User: The target is GTP-dependent dephospho-CoA kinase from Vulcanisaeta.

Target sequence: MYVLVSKWARSMMAWPLGIAISKEAPDSIIRVRSEYGNSFLITVGDVVTMNTIRYWRVPDLAFMDLKTRRTIGMGGVETVGFDRVINIVNKPATLSIEVINAVRDAMRDAVNGIHVLIQVDGEEDLLAIPAVLLAPRGSLVLYGLYTGYLIAIPITDEYKLAMLKLFSMMKPANA

Starting minibinder: NESDFTVDDLITAMIKFIEHLPDPPTEDIDWDELKKQMKDKSRKEQMKFLKKLLDFLEDNFIFGDASSQ

Model: All structures and binding outcomes here come from computed predictions, not from measurements.

User: What does L54T+L57S do to the starting binder?

Model: It brings a large predicted loss. In binder helix 3, L54 lies against target K160, and L57 against target L133 and L134. The smaller, polar replacements only graze the target, so the likely cost is lost hydrophobic contact. The starting design remains the current lead.

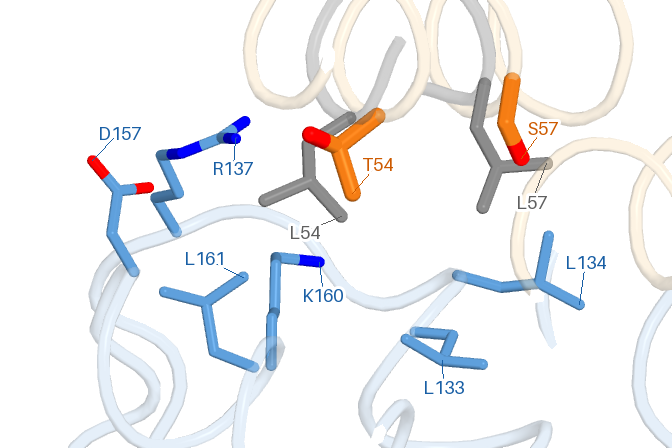
L54T+L57S near target L133, L134 and K160, with old side chains gray, new ones orange and target residues blue. Here and below, any dashes link polar atoms that lie close in one sampled model; the description keeps to bonds found in a majority of the models.

User: What about F17E+E58F+F63D?

Model: This candidate ranks far lower, and no reliable bound structure emerges. In the current lead, F17 of helix 1 nestles among target I100, P130, L133, L134 and F167. In helix 3, E58 forms a salt bridge with target R137, and F63 touches target V111 and P136. Putting charges on hydrophobic surfaces while removing a charge pair plausibly explains the result, though no single mutation can be blamed.

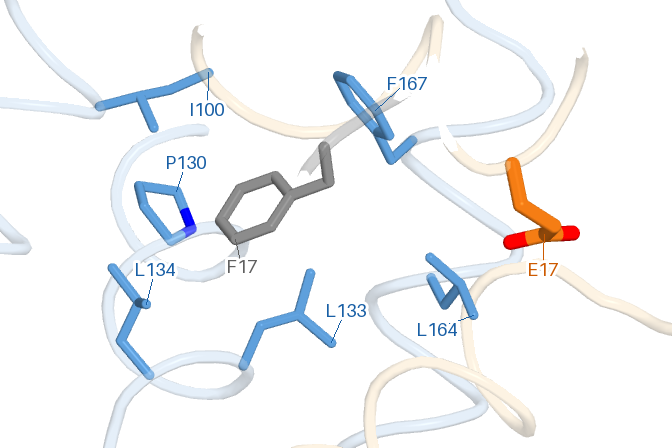
F17E, overlaid on the earlier design's pose, among target I100, P130, L133, L134 and F167.

User: How does M14L+H20L fare?

Model: The predicted effect is neutral, so the current lead stays. Both sit in helix 1. L14 touches target L164 as methionine does. L20 keeps the histidine's contact with target Y2 and I97 but cannot hydrogen-bond to Y2, which suggests that bond is dispensable.

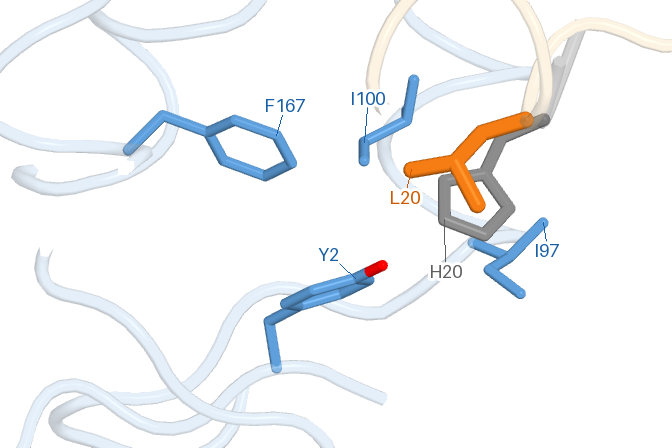
H20L beside target Y2, I97 and I100.

User: And L21H+E58T?

Model: It is predicted to bind much more weakly. In the loop after helix 1, L21 rests against target R104; histidine keeps that contact, reaches target I100 and hydrogen-bonds to N101 and R104. T58 bonds to the backbone of target L134, but gives up glutamate's salt bridge and hydrogen bond with R137. The new bonds apparently cannot offset losing that pairing or making position 21 polar.

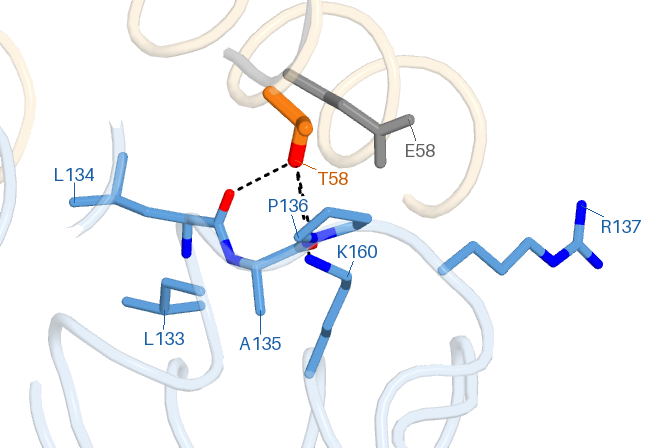
E58T near target L134, P136 and R137.

User: What happens with A13W+P24N+G64W?

Model: It is expected to hurt. In helix 1, W13 extends alanine's contact with target S168 to Y2 and F167. In the loops, W64 gains contact with target R108, while N24 loses proline's faint touch on target R104. Binder D23 and E58 lose hydrogen bonds to target R104 and R137, so the added bulk may disturb the fit elsewhere.

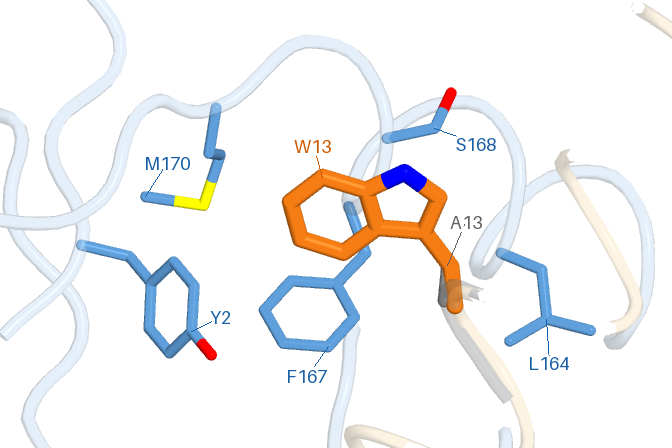
A13W beside target Y2, F167 and S168.

User: What does L10A+D23N do?

Model: Predicted binding is essentially unchanged. In helix 1, L10 lies against target L164 and K165, whereas alanine only brushes this area. In the loop, N23 loses aspartate's salt bridge and backbone hydrogen bond to target R104. Binder F5 now reaches target L164, and binder K16 meets target Y2 and F167, perhaps compensating. Neither mutation is kept.

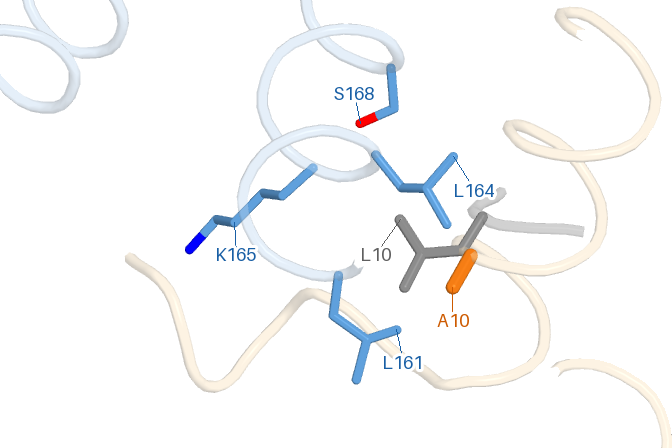
L10A near target L161, L164 and K165.

User: How about L21Q+L57P?

Model: The predicted effect is strongly negative, and the binder finds no dependable placement. Leucine contacts with target R104, L133 and L134 are at stake. Proline lacks a backbone NH and may distort helix 3, but its effect cannot be separated from the glutamine's.

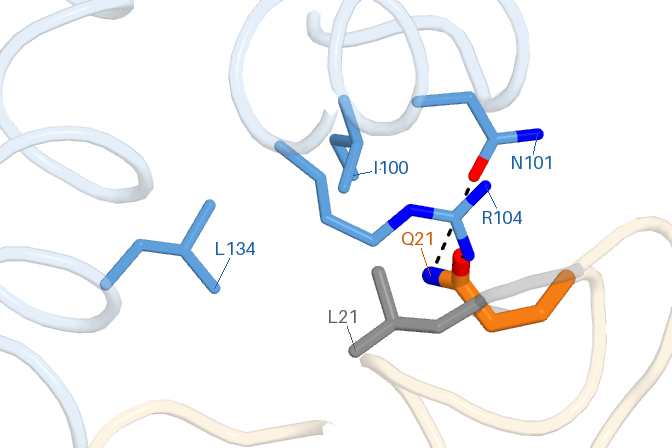
L21Q near target I100, R104 and L134.

User: And L10Y+L21T+P22S?

Model: This candidate ranks lower. Y10 keeps target L164 and trades K165 for L161. In the loop, S22 replaces proline's contact with target N101 by hydrogen bonding, but the short T21 only skims R104 and its neighbours. Binder H20, D23 and E58 also lose hydrogen bonds, so the overall fit may be looser.

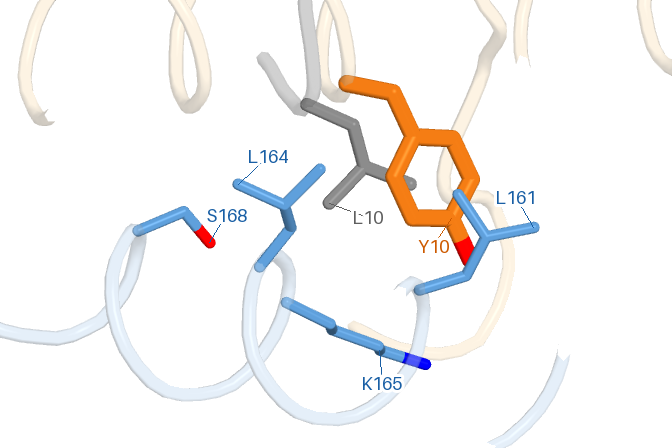
L10Y beside target L161, L164 and K165.

User: What comes of H20F+I62Q+F63I?

Model: A predicted loss. F20 gives up the hydrogen bond to target Y2 but spreads onto L4, I100 and F167. At the end of helix 3, I62 normally fits against target M107, V111 and L134; glutamine merely grazes V111. I63 loses phenylalanine's hold on target V111 and P136. Uncovering that hydrophobic patch probably outweighs the added contact at position 20.

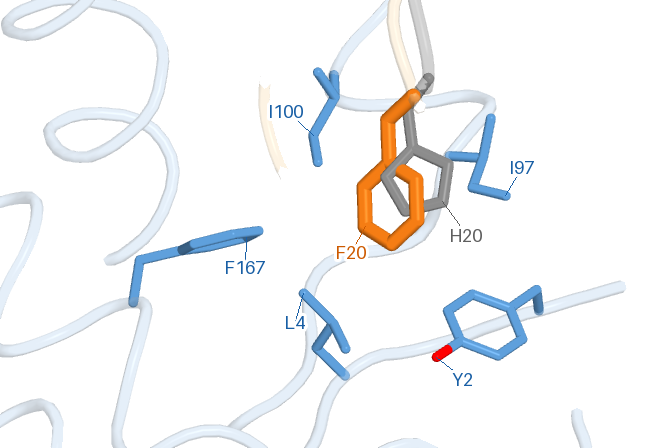
H20F among target Y2, L4, I97, I100 and F167.

User: What about L21M+L57F?

Model: It is predicted to bind more weakly. M21 touches target R104 as leucine does. F57 keeps target L134 but loses L133, and binder I62 slips off target M107. The ring may be too bulky here, although this pair does not isolate it.

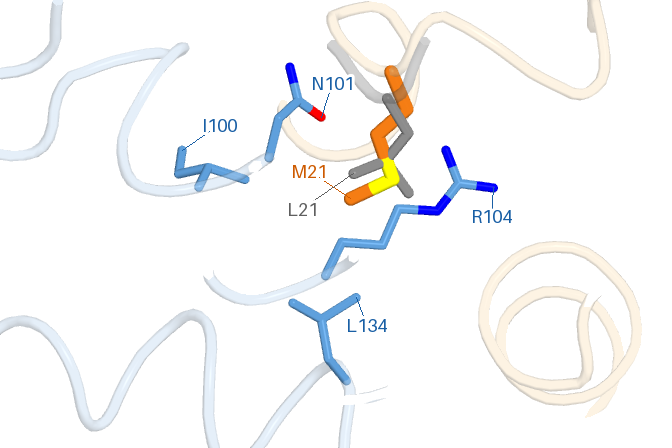
L21M near target I100, R104 and L134.

User: How does L10A+M14L+H20S fare?

Model: It gives a predicted gain and becomes the current lead, carrying all three mutations forward. L14 keeps target L164, while the smaller A10 and S20 make only light contact, with S20 losing the hydrogen bond to target Y2. Binder F5, K16 and E58 gain contact with target L164, F167 and P136, respectively. Smaller side chains may let helix 1 settle better. L10A and M14L each appear in neutral candidates, which hints at H20S, but the combination could be what matters.

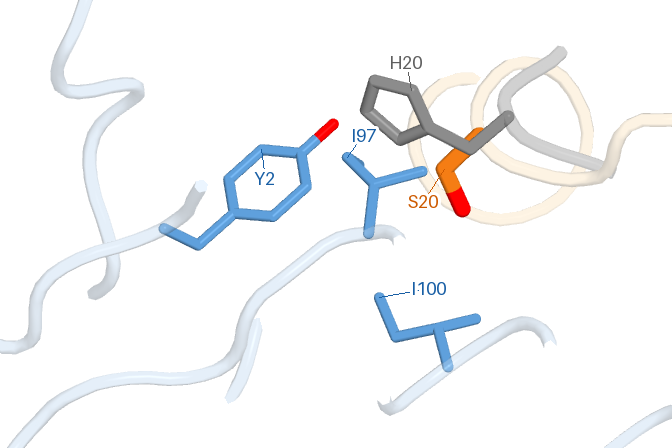
H20S beside target Y2, I97 and I100.

User: From there, what does L14F+L21Q do?

Model: It ranks below the current lead. F14 still touches target L164. Q21 swaps leucine's nonpolar contact with target R104 for a hydrogen bond, and binder D23 loses its bonds to that arginine. Every candidate so far with a polar residue at 21 ranks lower, suggesting a hydrophobic preference, though each carries other mutations.

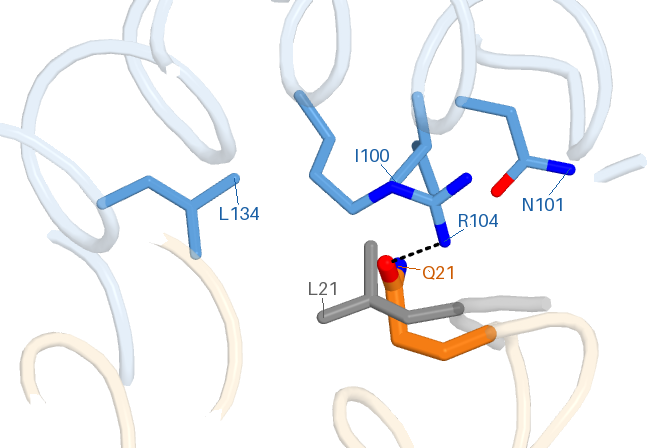
L21Q near target N101, R104 and L134.

User: And K16R+D23N+A66D?

Model: There is no clear predicted change, so none is kept. In helix 1, K16 lies along target Y2 and F167 and hydrogen-bonds to the backbone of M170; arginine does the same and also bonds to the backbone of F167. N23 lets go of target R104, and D66 in the tail loses alanine's faint contact with target R108. The D23 salt bridge again looks dispensable.

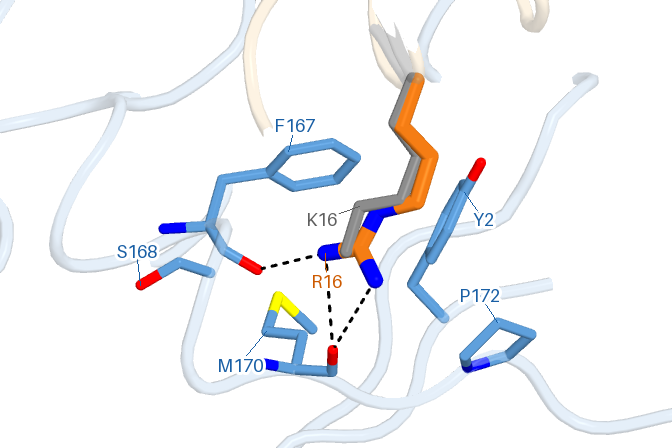
K16R beside target Y2, F167 and M170.

User: What happens with F5E+I62M+F63Y?

Model: It is expected to hurt badly. F5, in the N-terminal loop, covers target L164 and K165, while glutamate makes no lasting contact. M62 keeps target V111 but loses M107 and L134, and Y63 leaves V111 and P136. Hydrophobic contact shrinks at both ends of the interface, which probably explains why even conservative-looking swaps are costly in this combination.

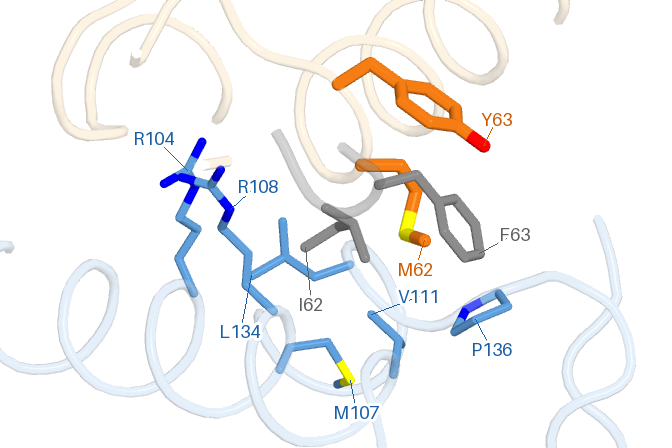
I62M+F63Y near target M107, V111, L134 and P136.

User: How about L21M+T26S+A66D?

Model: It ranks level with the current lead, which stays. M21 reaches beyond target R104 to I100 and L134, and the backbone of binder S20 bonds to target N101, though binder P22 loses contact there. Loop residues S26 and D66 stay clear of the target. The wider contact brings no evident net benefit.

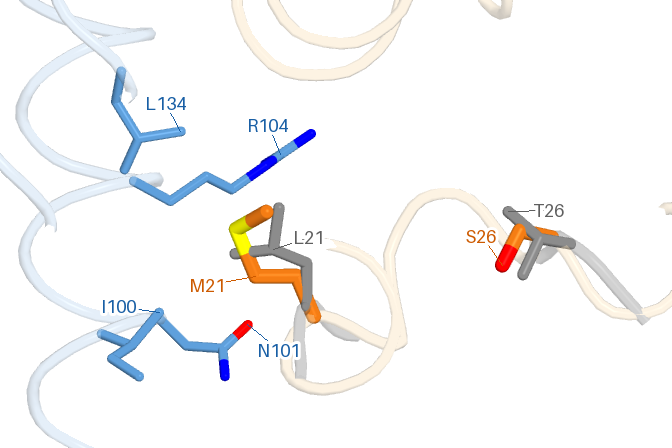
L21M+T26S, shown with target I100, N101, R104 and L134.

User: And L21M+D65N?

Model: This candidate is predicted to bind more tightly and becomes the current lead, keeping both mutations. The flexible, nonpolar M21 again spans target I100, R104 and L134. The backbones of binder D23 and F61 now bond to target R108, while the D23 salt bridge and F61 bond to R104 disappear. Position 65, in the tail, has no stable target contact before or after. Since L21M also appears in neutral and lower-ranking candidates, it cannot take sole credit, and the contacts leave the role of D65N unexplained.

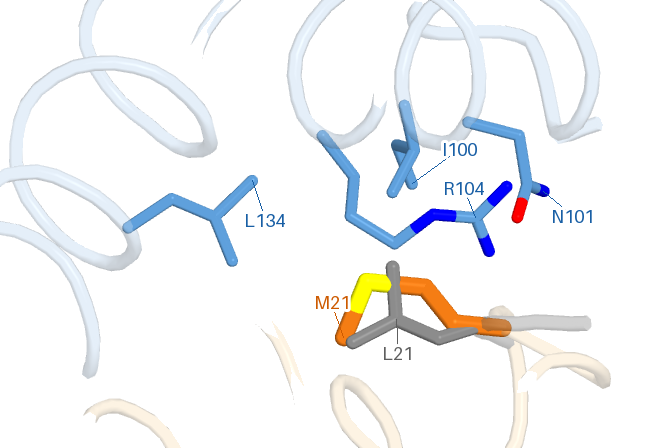
L21M among target I100, N101, R104 and L134.

User: What does E2N+K16R+S67D do?

Model: The predicted effect is neutral. R16 again adds a hydrogen bond to the backbone of target F167. Near the binder's ends, N2 loses glutamate's slight contact with target K165, and position 67 stays off the interface. The current lead is unchanged.

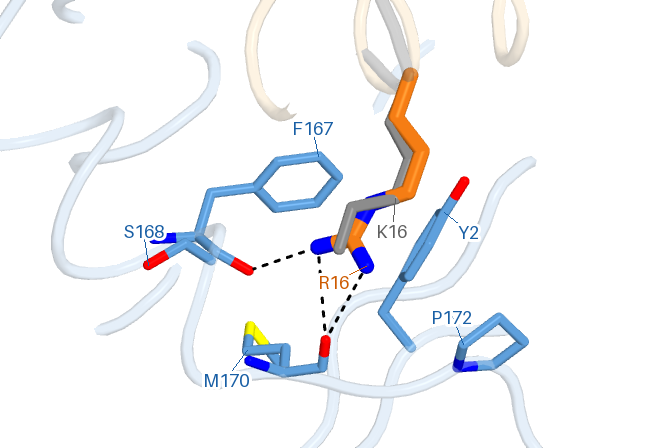
K16R near target Y2, F167 and M170.

User: What about K16R+D23N+L34V?

Model: It is expected neither to help nor to hurt, and is not kept. R16 makes its extra hydrogen bond. N23 retains the backbone bonds to target R104 and R108 but loses aspartate's salt bridge with R108. Position 34, in helix 2, stays away from the target with either side chain.

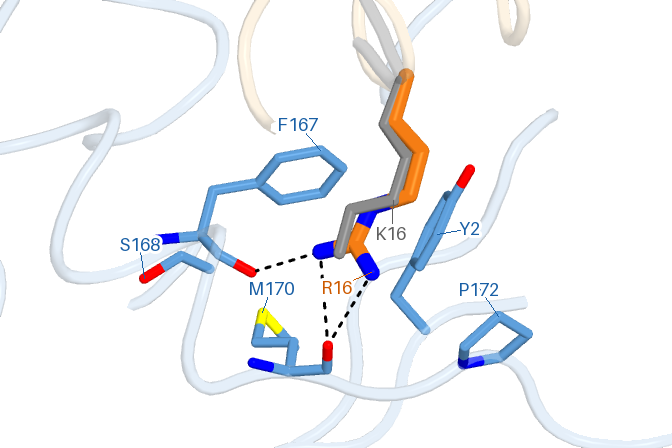
K16R alongside target Y2, F167 and M170.

User: Which design is best overall?

Model: The current lead, carrying L10A+M14L+H20S+L21M+D65N, ranks above the starting design and has a confidently predicted interface.

Its sequence: NESDFTVDDAITALIKFIESMPDPPTEDIDWDELKKQMKDKSRKEQMKFLKKLLDFLEDNFIFGNASSQ

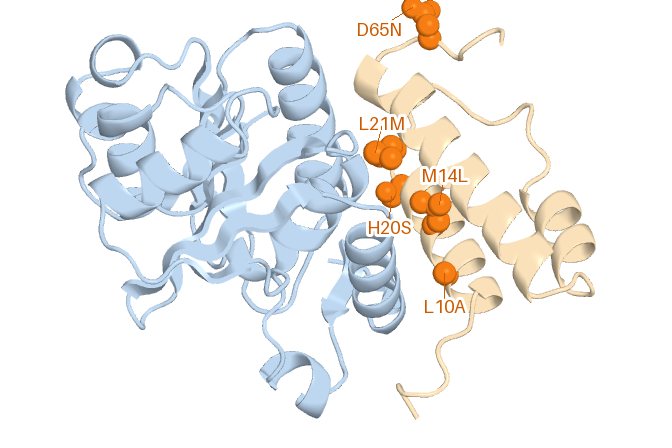
The final complex, with the target pale blue, the binder pale orange and side chains that differ from the start as orange spheres.

User: What does this target want from a binder?

Model: The predictions favor well-fitted hydrophobic side chains, though mutations always come in groups, so each preference is an inference. Binder F17 supplies an aromatic ring to the patch around target I100, L133, L134 and F167. In helix 3, leucines at 54 and 57 meet target K160 and L134, while I62 and F63 cover the region around target V111. An acidic E58, joined by D55, pairs with target R137.

Binder position 21 suits leucine or methionine beside target R104, and F5 and L14 cover target L164. The best design has small residues at 10 and 20. Lysine and arginine look interchangeable at 16, and the charge at 23 appears optional.

The predictions argue against polar or charged replacements at 5, 17, 21, 54, 57 and 62, against proline or a ring at 57, against replacing F63, and against removing the charge at 58. Extra hydrogen bonds or bulk are not, in themselves, expected to improve binding.